Designing a minibinder against a BrnT family toxin

An exposed β-strand edge poses two chemical problems at once: its backbone needs hydrogen-bond partners, and the side chains around it need a surface of matching shape and polarity. The site on this BrnT family toxin from Haliscomenobacteraceae combined such an edge with a sheet face of aliphatic, aromatic and polar residues and an acidic C-terminal tail.

Target sequence: MPDFEWDEKKNESNKKKHGLSFEQGSKVFDDPNRLQQIKTRGTERRYLTVGKAFKVFMTVIYTVRNLAFRIISVRRSRKDEREAYLTNSLTKQDDEYE

Starting binder, 85 residues: EKKKKISYEEFKKLVEEALKKLNKNLPKEISQFILKVLEELVSSGDEPSEPSIKQSRLKDGTIRIRIKFELKGKKYRLVFLILEQ

Predicted structure:
Amino acid sequence: MPDFEWDEKKNESNKKKHGLSFEQGSKVFDDPNRLQQIKTRGTERRYLTVGKAFKVFMTVIYTVRNLAFRIISVRRSRKDEREAYLTNSLTKQDDEYE
Amino acid sequence: EKKKKISYEEFKKLVEEALKKLNKNLPKEISQFILKVLEELVSSGDEPSEPSIKQSRLKDGTIRIRIKFELKGKKYRLVFLILEQ
């Protein structure tokens, strides 16, 4: 498990806005099929991880600081993000509805 | 099958070599991030399978790196999408 950190005021705002805590979002990092997106533009790298936890697809936005993942926001994944997860992470043996 | 187990040190070496071979221009921060994700899953003393590492380019220029391995009976399929300038 990565070490996580965050600003607690942002966590409270995230709960009000999206109904999800940063701790809930951190559980997507237990998903062995999670999808990581890396932005190469700008001076500070931002990372998005799309994963499944509690039977829900969540998108966690974070930076890497001092060997910890600093969570900036957590939300339910958009349709295009869920589709990217499924296309990039699944195998034919998953037998998903054929 | 053949879930041949290797040492943590060999696992790390194979990943590092594959990342350098597949994308020589990958920014160091990105390769360090990928290695950090793997190091949070695989520790000294673990016996993961040999990793399968592939790179492809999506239609919009995005580079896709997929790393597959097995550890403690759990199959990992980690995908990293990197925007290309």
């Amino acid at each position: 498990m990565p070490d996580f950190e965050w600003d607690e005021k942002k966590n409270e705002s995230n709960k009000k806005k999206h109904g999800l805590s940063f701790e809930q979002g951190s559980k997507v990092f237990d998903d062995p099929n999670r999808l990581q997106q890396i932005k190469t533009r700008g001076t500070e790298r931002r990372y998005l991880t799309v994963g499944k936890a509690f039977k829900v697809f969540m998108t966690v936005i974070y930076t890497v600081r001092n060997l910890a993942f600093r969570i900036i926001s957590v939300r339910r994944s958009r349709k295009d993000e869920r589709e990217a997860y499924l296309t990039n992470s699944l195998t034919k043996q998953d037998d998903e509805y054929e | 099958e053949k879930k041949k187990k290797i040492s943590y040190e060999e696992f790390k070496k194979l990943v590092e070599e594959a990342l350098k071979k597949l994308n020589k221009n990958l920014p160091k921060e990105i390769s360090q991030f990928i290695l950090k994700v793997l190091e949070e899953l695989v520790s000294s003393g673990d016996e993961p399978s040999e990793p399968s590492i592939k790179q492809s380019r999506l239609k919009d220029g995005t580079i896709r790196i997929r790393i597959k391995f097995e550890l403690k009976g759990k199959k990992y399929r980690l995908v990293f999408l990197i925007l290309e300038q």

Every structure here was generated by a model and every effect on binding was predicted from it, so nothing was measured.

At the start, binder strand 3 paired with the target backbone at P32, Q36 and I38, while binder helix 2 lay across the sheet face. Each mutant was made from, and compared with, the best design up to that point, called the reference. All mutations were in the binder.

1. F33I presumably made the binder inferior to the reference in predicted binding. F33, on helix 2, had rested against target Q36, I38, Y47, Y62 and V64, and isoleucine no longer reached Q36 or Y62. A short, branched side chain probably covered this broad patch less well than a ring. Gains elsewhere, including binder V37 against target F69, did not compensate, and F33 stayed.

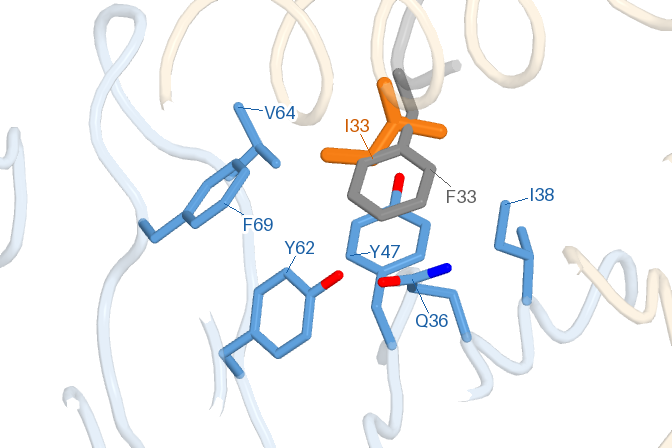
F33I among target Q36, I38, Y47, Y62, V64 and F69, with the old side chain gray, the new one orange and target residues blue. Each close-up shows one of several predicted models, with close polar atoms joined by dashes; a bond that most other predictions lack is treated as absent in the text.

2. With R64H, the predicted result was a loss of binding. Both arginine and histidine at this strand 2 position hydrogen-bonded to target N88. Elsewhere, binder K74 lost its hydrogen bond to the target D30 backbone, while binder I30 gained contact with target R45. These shifts did not clearly explain the loss, though arginine's reach or charge may have mattered. R64 was retained.

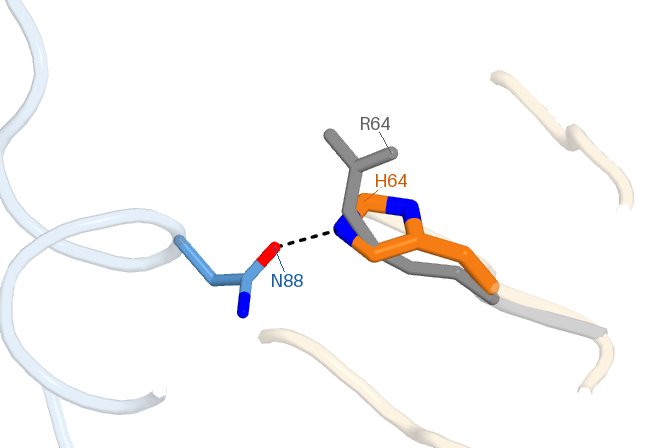
R64H beside target N88.

3. Next came F33Y, and predicted affinity for the target improved. Tyrosine kept all of phenylalanine's contacts, added target F69 and hydrogen-bonded to target Y62. The likely advantage was that the ring still covered the patch while the hydroxyl found a polar partner within it. This mutant became the reference.

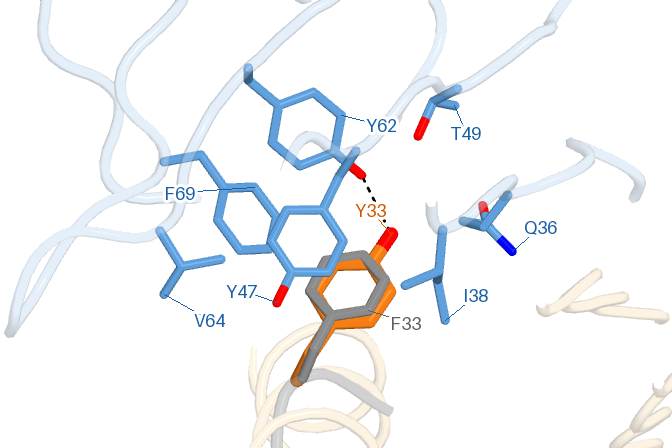
F33Y with target Q36, I38, Y47, T49, Y62, V64 and F69.

4. In the model, V37N/E39A/L83F appeared to leave the binder better at binding. On helix 2, V37 had only grazed target R34 and F69, whereas asparagine hydrogen-bonded to R34. Binder position 39 made no lasting contact before or after. On strand 3, F83 did what leucine had done, lying against target Q37 and K39 and pairing with the I38 backbone. The new hydrogen bond was a plausible contributor, but no mutation was tested alone, so none could be credited. All three entered the reference.

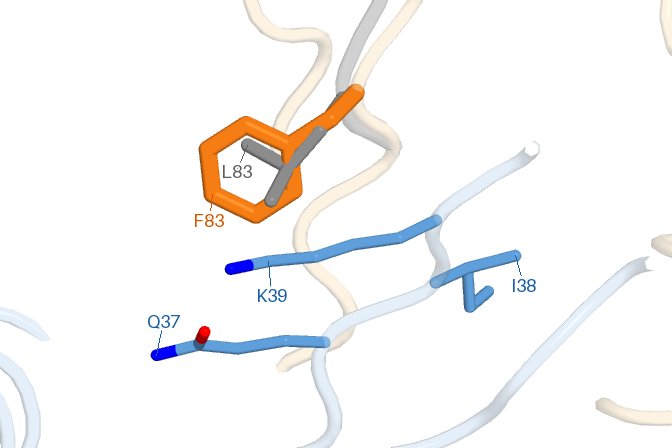
L83F alongside target Q37, I38 and K39.

5. The P27M mutant was predicted to bind worse. The loop proline had brushed target R45, and methionine found no consistent partner. So faint a contact hardly explained the result; proline's rigidity may have helped position the start of helix 2. P27 stayed.

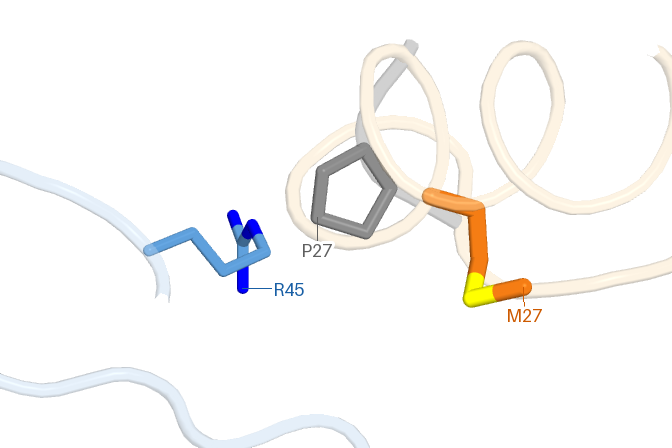
P27M near target R45.

6. K36V/K54D/K75M presumably left the binder on par with the reference in modelled binding. V36 still touched target L67 and F69 but gave up lysine's contact with A68 and its hydrogen bond to the L67 backbone. Binder position 54 lost contact with target E98, and position 75 remained at the fringe of target P32. Binder R64 also lost its bond to the target N88 backbone. New contacts, from binder Q32 to target L67 and between the backbones of binder V79 and target R34, may have offset the losses. The mutations were not kept.

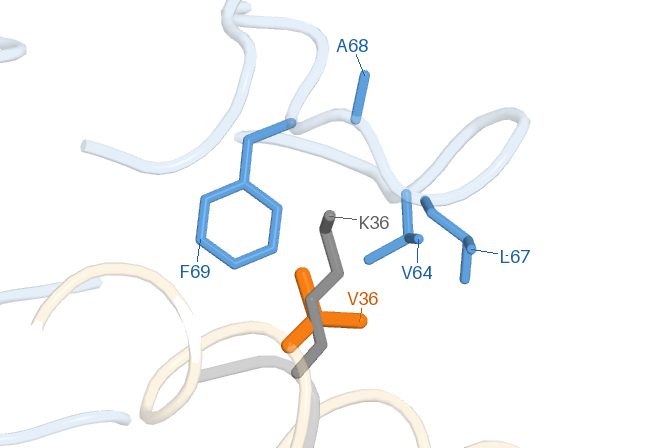
K36V with target V64, L67, A68 and F69.

7. When the binder took on E40R, the computed result was no change in binding. Glutamate, on helix 2, had lain against target M1 and P2. Arginine instead reached target D3, F4 and F69 and formed a salt bridge with D3, while binder K36 lost contact with target A68. The ion pair may only have repaid the cost of bringing a charge near aromatic side chains. The reference stood.

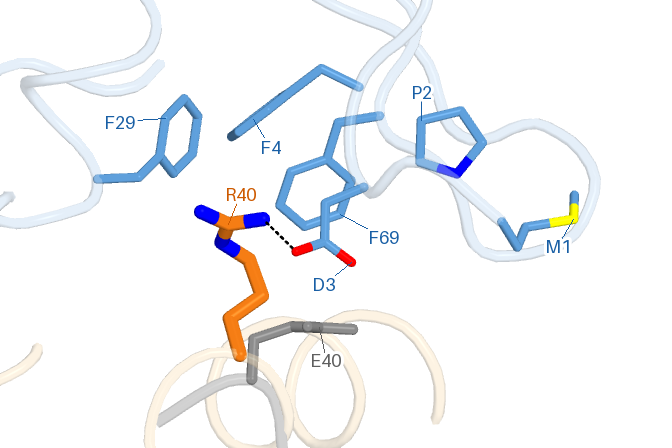
E40R with target M1, P2, D3, F4, F29 and F69.

8. L78E followed, and predicted affinity worsened. Leucine, on strand 3, had nestled against target P32 and R34. Glutamate traded that packing for a salt bridge with R34, and binder N37 lost its hydrogen bond to the same arginine, among other shifts. An exposed ion pair competes with water, so it was probably a poor exchange for nonpolar contact and an existing bond. L78 was retained.

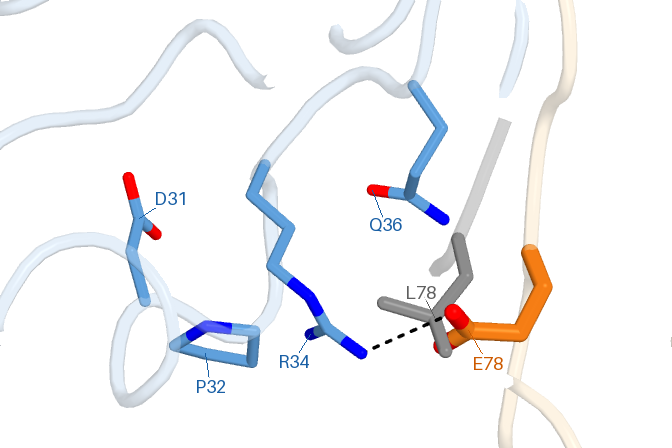
L78E beside target D31, P32, R34 and Q36.

9. In the model, Y33H appeared to leave the binder far worse at binding. Histidine kept the hydrogen bond to target Y62 and contact with I38 and Y47, and it picked up V64, but it lost Q36 and F69. A new bond from binder N37 to target Q36 did not rescue it. Bonding to target Y62 was apparently insufficient when the ring was smaller and more polar. Y33 stayed.

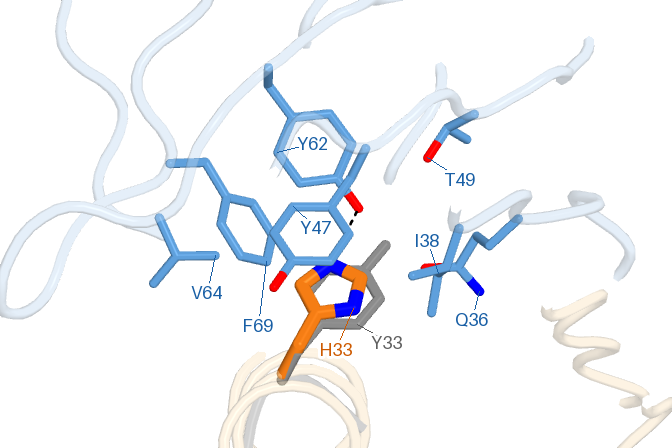
Y33H among target Q36, I38, Y47, T49, Y62, V64 and F69.

10. The K75R mutant was predicted to bind no differently. Either side chain only skimmed target P32, so this strand 3 swap preserved the charge and altered little at the interface. It was not carried forward.

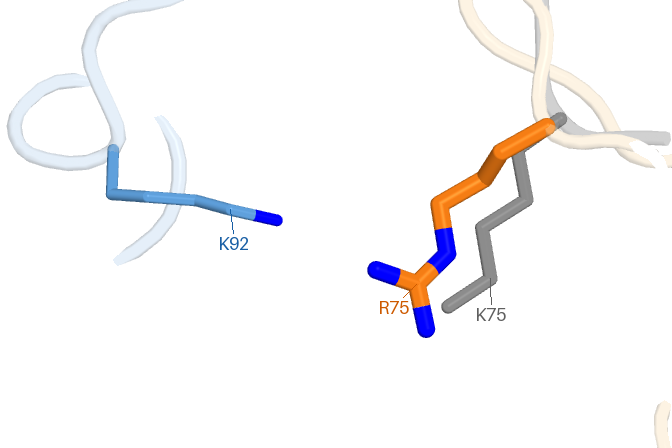
K75R shown with target K92.

11. Y33K/K54E/L78A made the binder far inferior to the reference in predicted binding. The mutant could not be placed reliably on the target, so its contacts were unknown. It removed the ring that had covered the patch around target Y47, shortened the side chain that had met target P32 and R34, and reversed a charge near target E98. Any of these could have hurt, and none was kept.

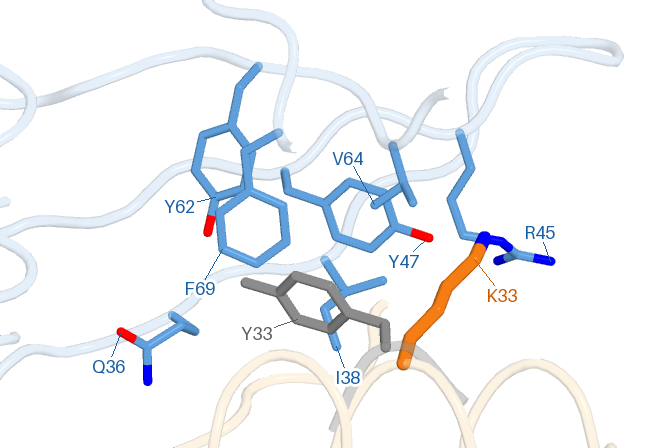
Y33K, with the mutant laid onto the earlier design's pose, among target Q36, I38, R45, Y47, Y62, V64 and F69.

12. With Y33S/K54H/Y76W, the expected result was a large loss of binding. Of tyrosine's target partners, serine retained only Y47. H54 did not hold lysine's contact with target E98, while W76 sat against target P32 as its predecessor had. Binder N37 gained a hydrogen bond to target Y62, but other contacts lapsed, including a bond from the binder V79 backbone to target Q36. Losing the ring at position 33 was a plausible cause, though it was not isolated here. The reference was unchanged.

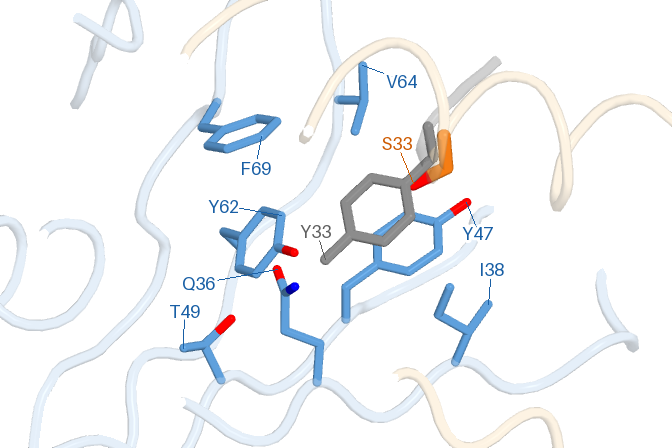
Y33S with target Q36, I38, Y47, T49, Y62, V64 and F69.

13. Then came E40L, and computed affinity improved. Where glutamate had touched target M1 and P2, leucine settled against D3, F4, F29 and F69. Binder N37 also gained contact with target Q36 and F69 and a hydrogen bond from its backbone to target R34. Arginine had reached part of this phenylalanine cluster without benefit, which suggested that the site rewarded a compact, nonpolar side chain. This mutant became the reference.

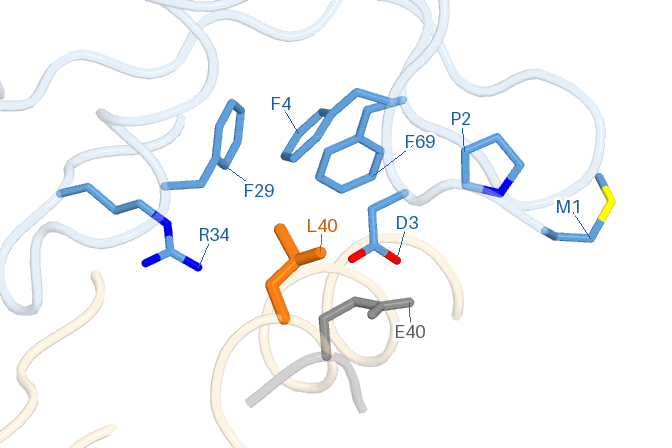
E40L with target M1, P2, D3, F4, F29, R34 and F69.

14. As modelled, N23D appeared to leave the binder no better or worse at binding. Neither residue at this loop position engaged the target, so the added charge had no evident partner. N23 stayed.

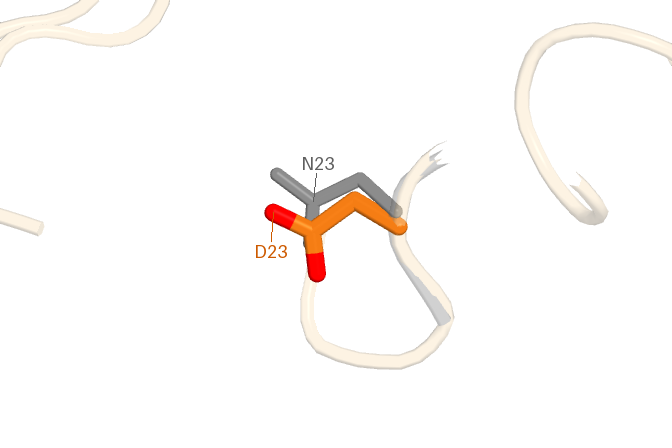
N23D, with no target residue close enough to be drawn.

15. The K54L mutant was predicted to bind much as the reference did. Lysine, on strand 1, had hydrogen-bonded to the target D94 backbone and touched E98. Leucine simply leaned on D94, and binder R77 lost contact with target K92. These particular tail contacts seemed to be worth little. The mutation was not adopted.

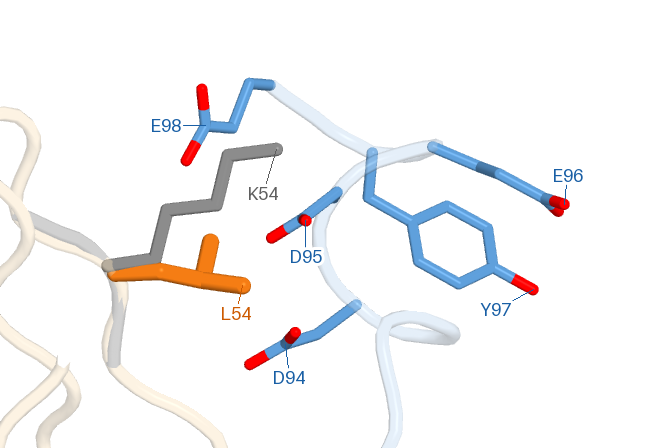
K54L beside target D94, D95, E96, Y97 and E98.

16. Q85F presumably left the binder level with the reference in computed binding. The binder's last residue made only glancing contact with target T40 in either form, so the added ring apparently found nowhere to bury itself. Q85 was retained.

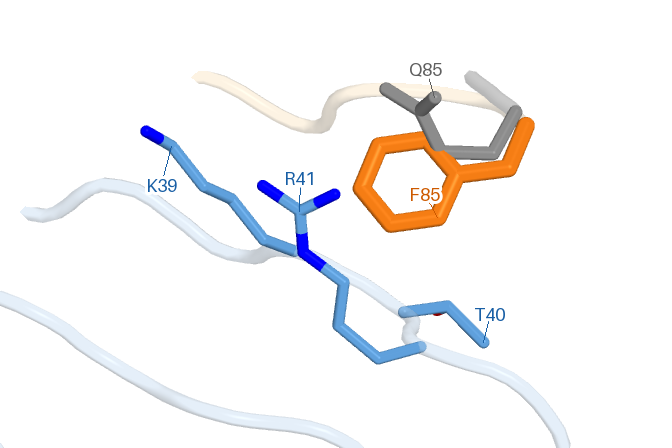
Q85F near target K39, T40 and R41.

17. With K36L, the predicted result was no change in binding. Lysine's salt bridge to target D3 and hydrogen bond to the L67 backbone gave way to nonpolar contact with P2, V64 and L67, while contact with F69 persisted. Nearby, binder A39 and L40 gained target P2, though binder N37 lost target F69 and binder L40 lost target D3. Polar and nonpolar interactions seemed to trade about evenly, and K36 stayed.

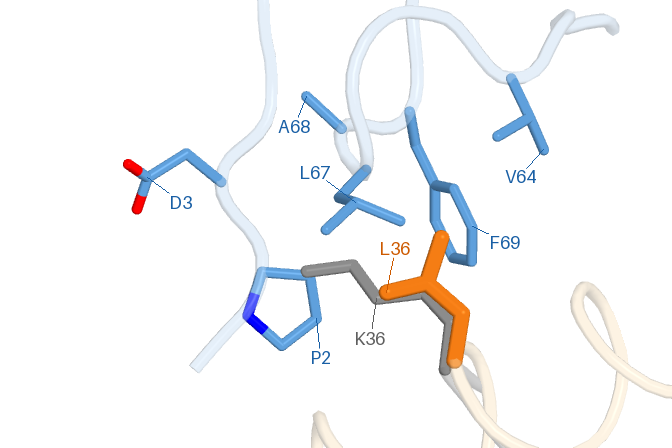
K36L with target P2, D3, V64, L67, A68 and F69.

18. K36A/R77V/Q85H followed, and modelled affinity worsened. A36 touched only target F69. On strand 3, V77 kept the backbone pairing with target P32 and touched T91, but lost arginine's salt bridges to D94 and D95, its hydrogen bonds to the S89 and T91 backbones, and its packing against S89 and K92. H85 remained marginal to target T40. Since positions 36 and 85 had tolerated other changes, R77V was the leading suspect, but alanine's small size could also have contributed. None was kept.

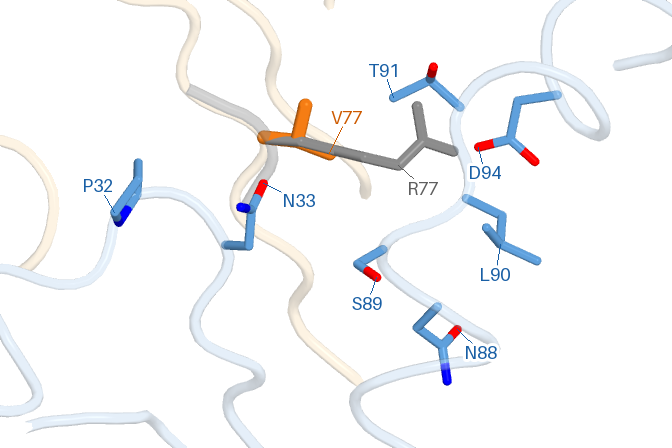
R77V among target P32, N33, N88, S89, L90, T91 and D94.

19. In the model, Q85E appeared to leave binding neither better nor worse. Glutamate, like glutamine, scarcely reached target T40, and the loss of contact between binder R77 and target K92 carried no evident cost. The reference stood.

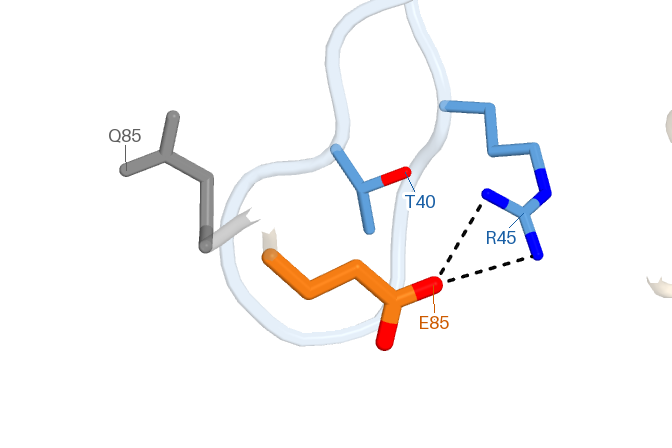
Q85E near target T40 and R45.

The best design overall was mutant 13, which carried F33Y/V37N/E39A/E40L/L83F. It was predicted to bind far better than the starting binder, and its interface was modelled with confidence.

Final sequence: EKKKKISYEEFKKLVEEALKKLNKNLPKEISQYILKNLALLVSSGDEPSEPSIKQSRLKDGTIRIRIKFELKGKKYRLVFLIFEQ

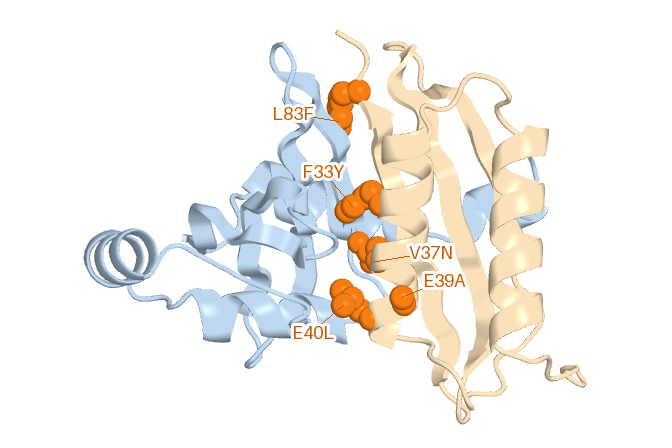
The whole final complex, with the target pale blue, the binder pale orange and the side chains that differ from the start as orange spheres.

Taken together, the predictions favored a binder that paired strand 3 with the target's edge between P32 and I38 and covered the adjoining sheet with helix 2. On that helix, they favored tyrosine at position 33, spanning target I38, Y47 and F69 and bonding to Y62, and leucine at position 40, against target F4, F29 and F69. Binder N37 supplied a polar partner for target R34, although its benefit was seen only together with A39 and F83.

The predictions also favored keeping the binder's nonpolar L78, its loop proline P27, and R64 and probably R77, whose long, positive side chains reached the target's acidic tail in the final model. Binder positions 23, 54, 75 and 85 tolerated the single mutations tried without gain, and position 36 accepted lysine or leucine. The changes to avoid were smaller or nonaromatic residues at position 33, histidine in place of R64, and giving up the packing at position 78 for a salt bridge.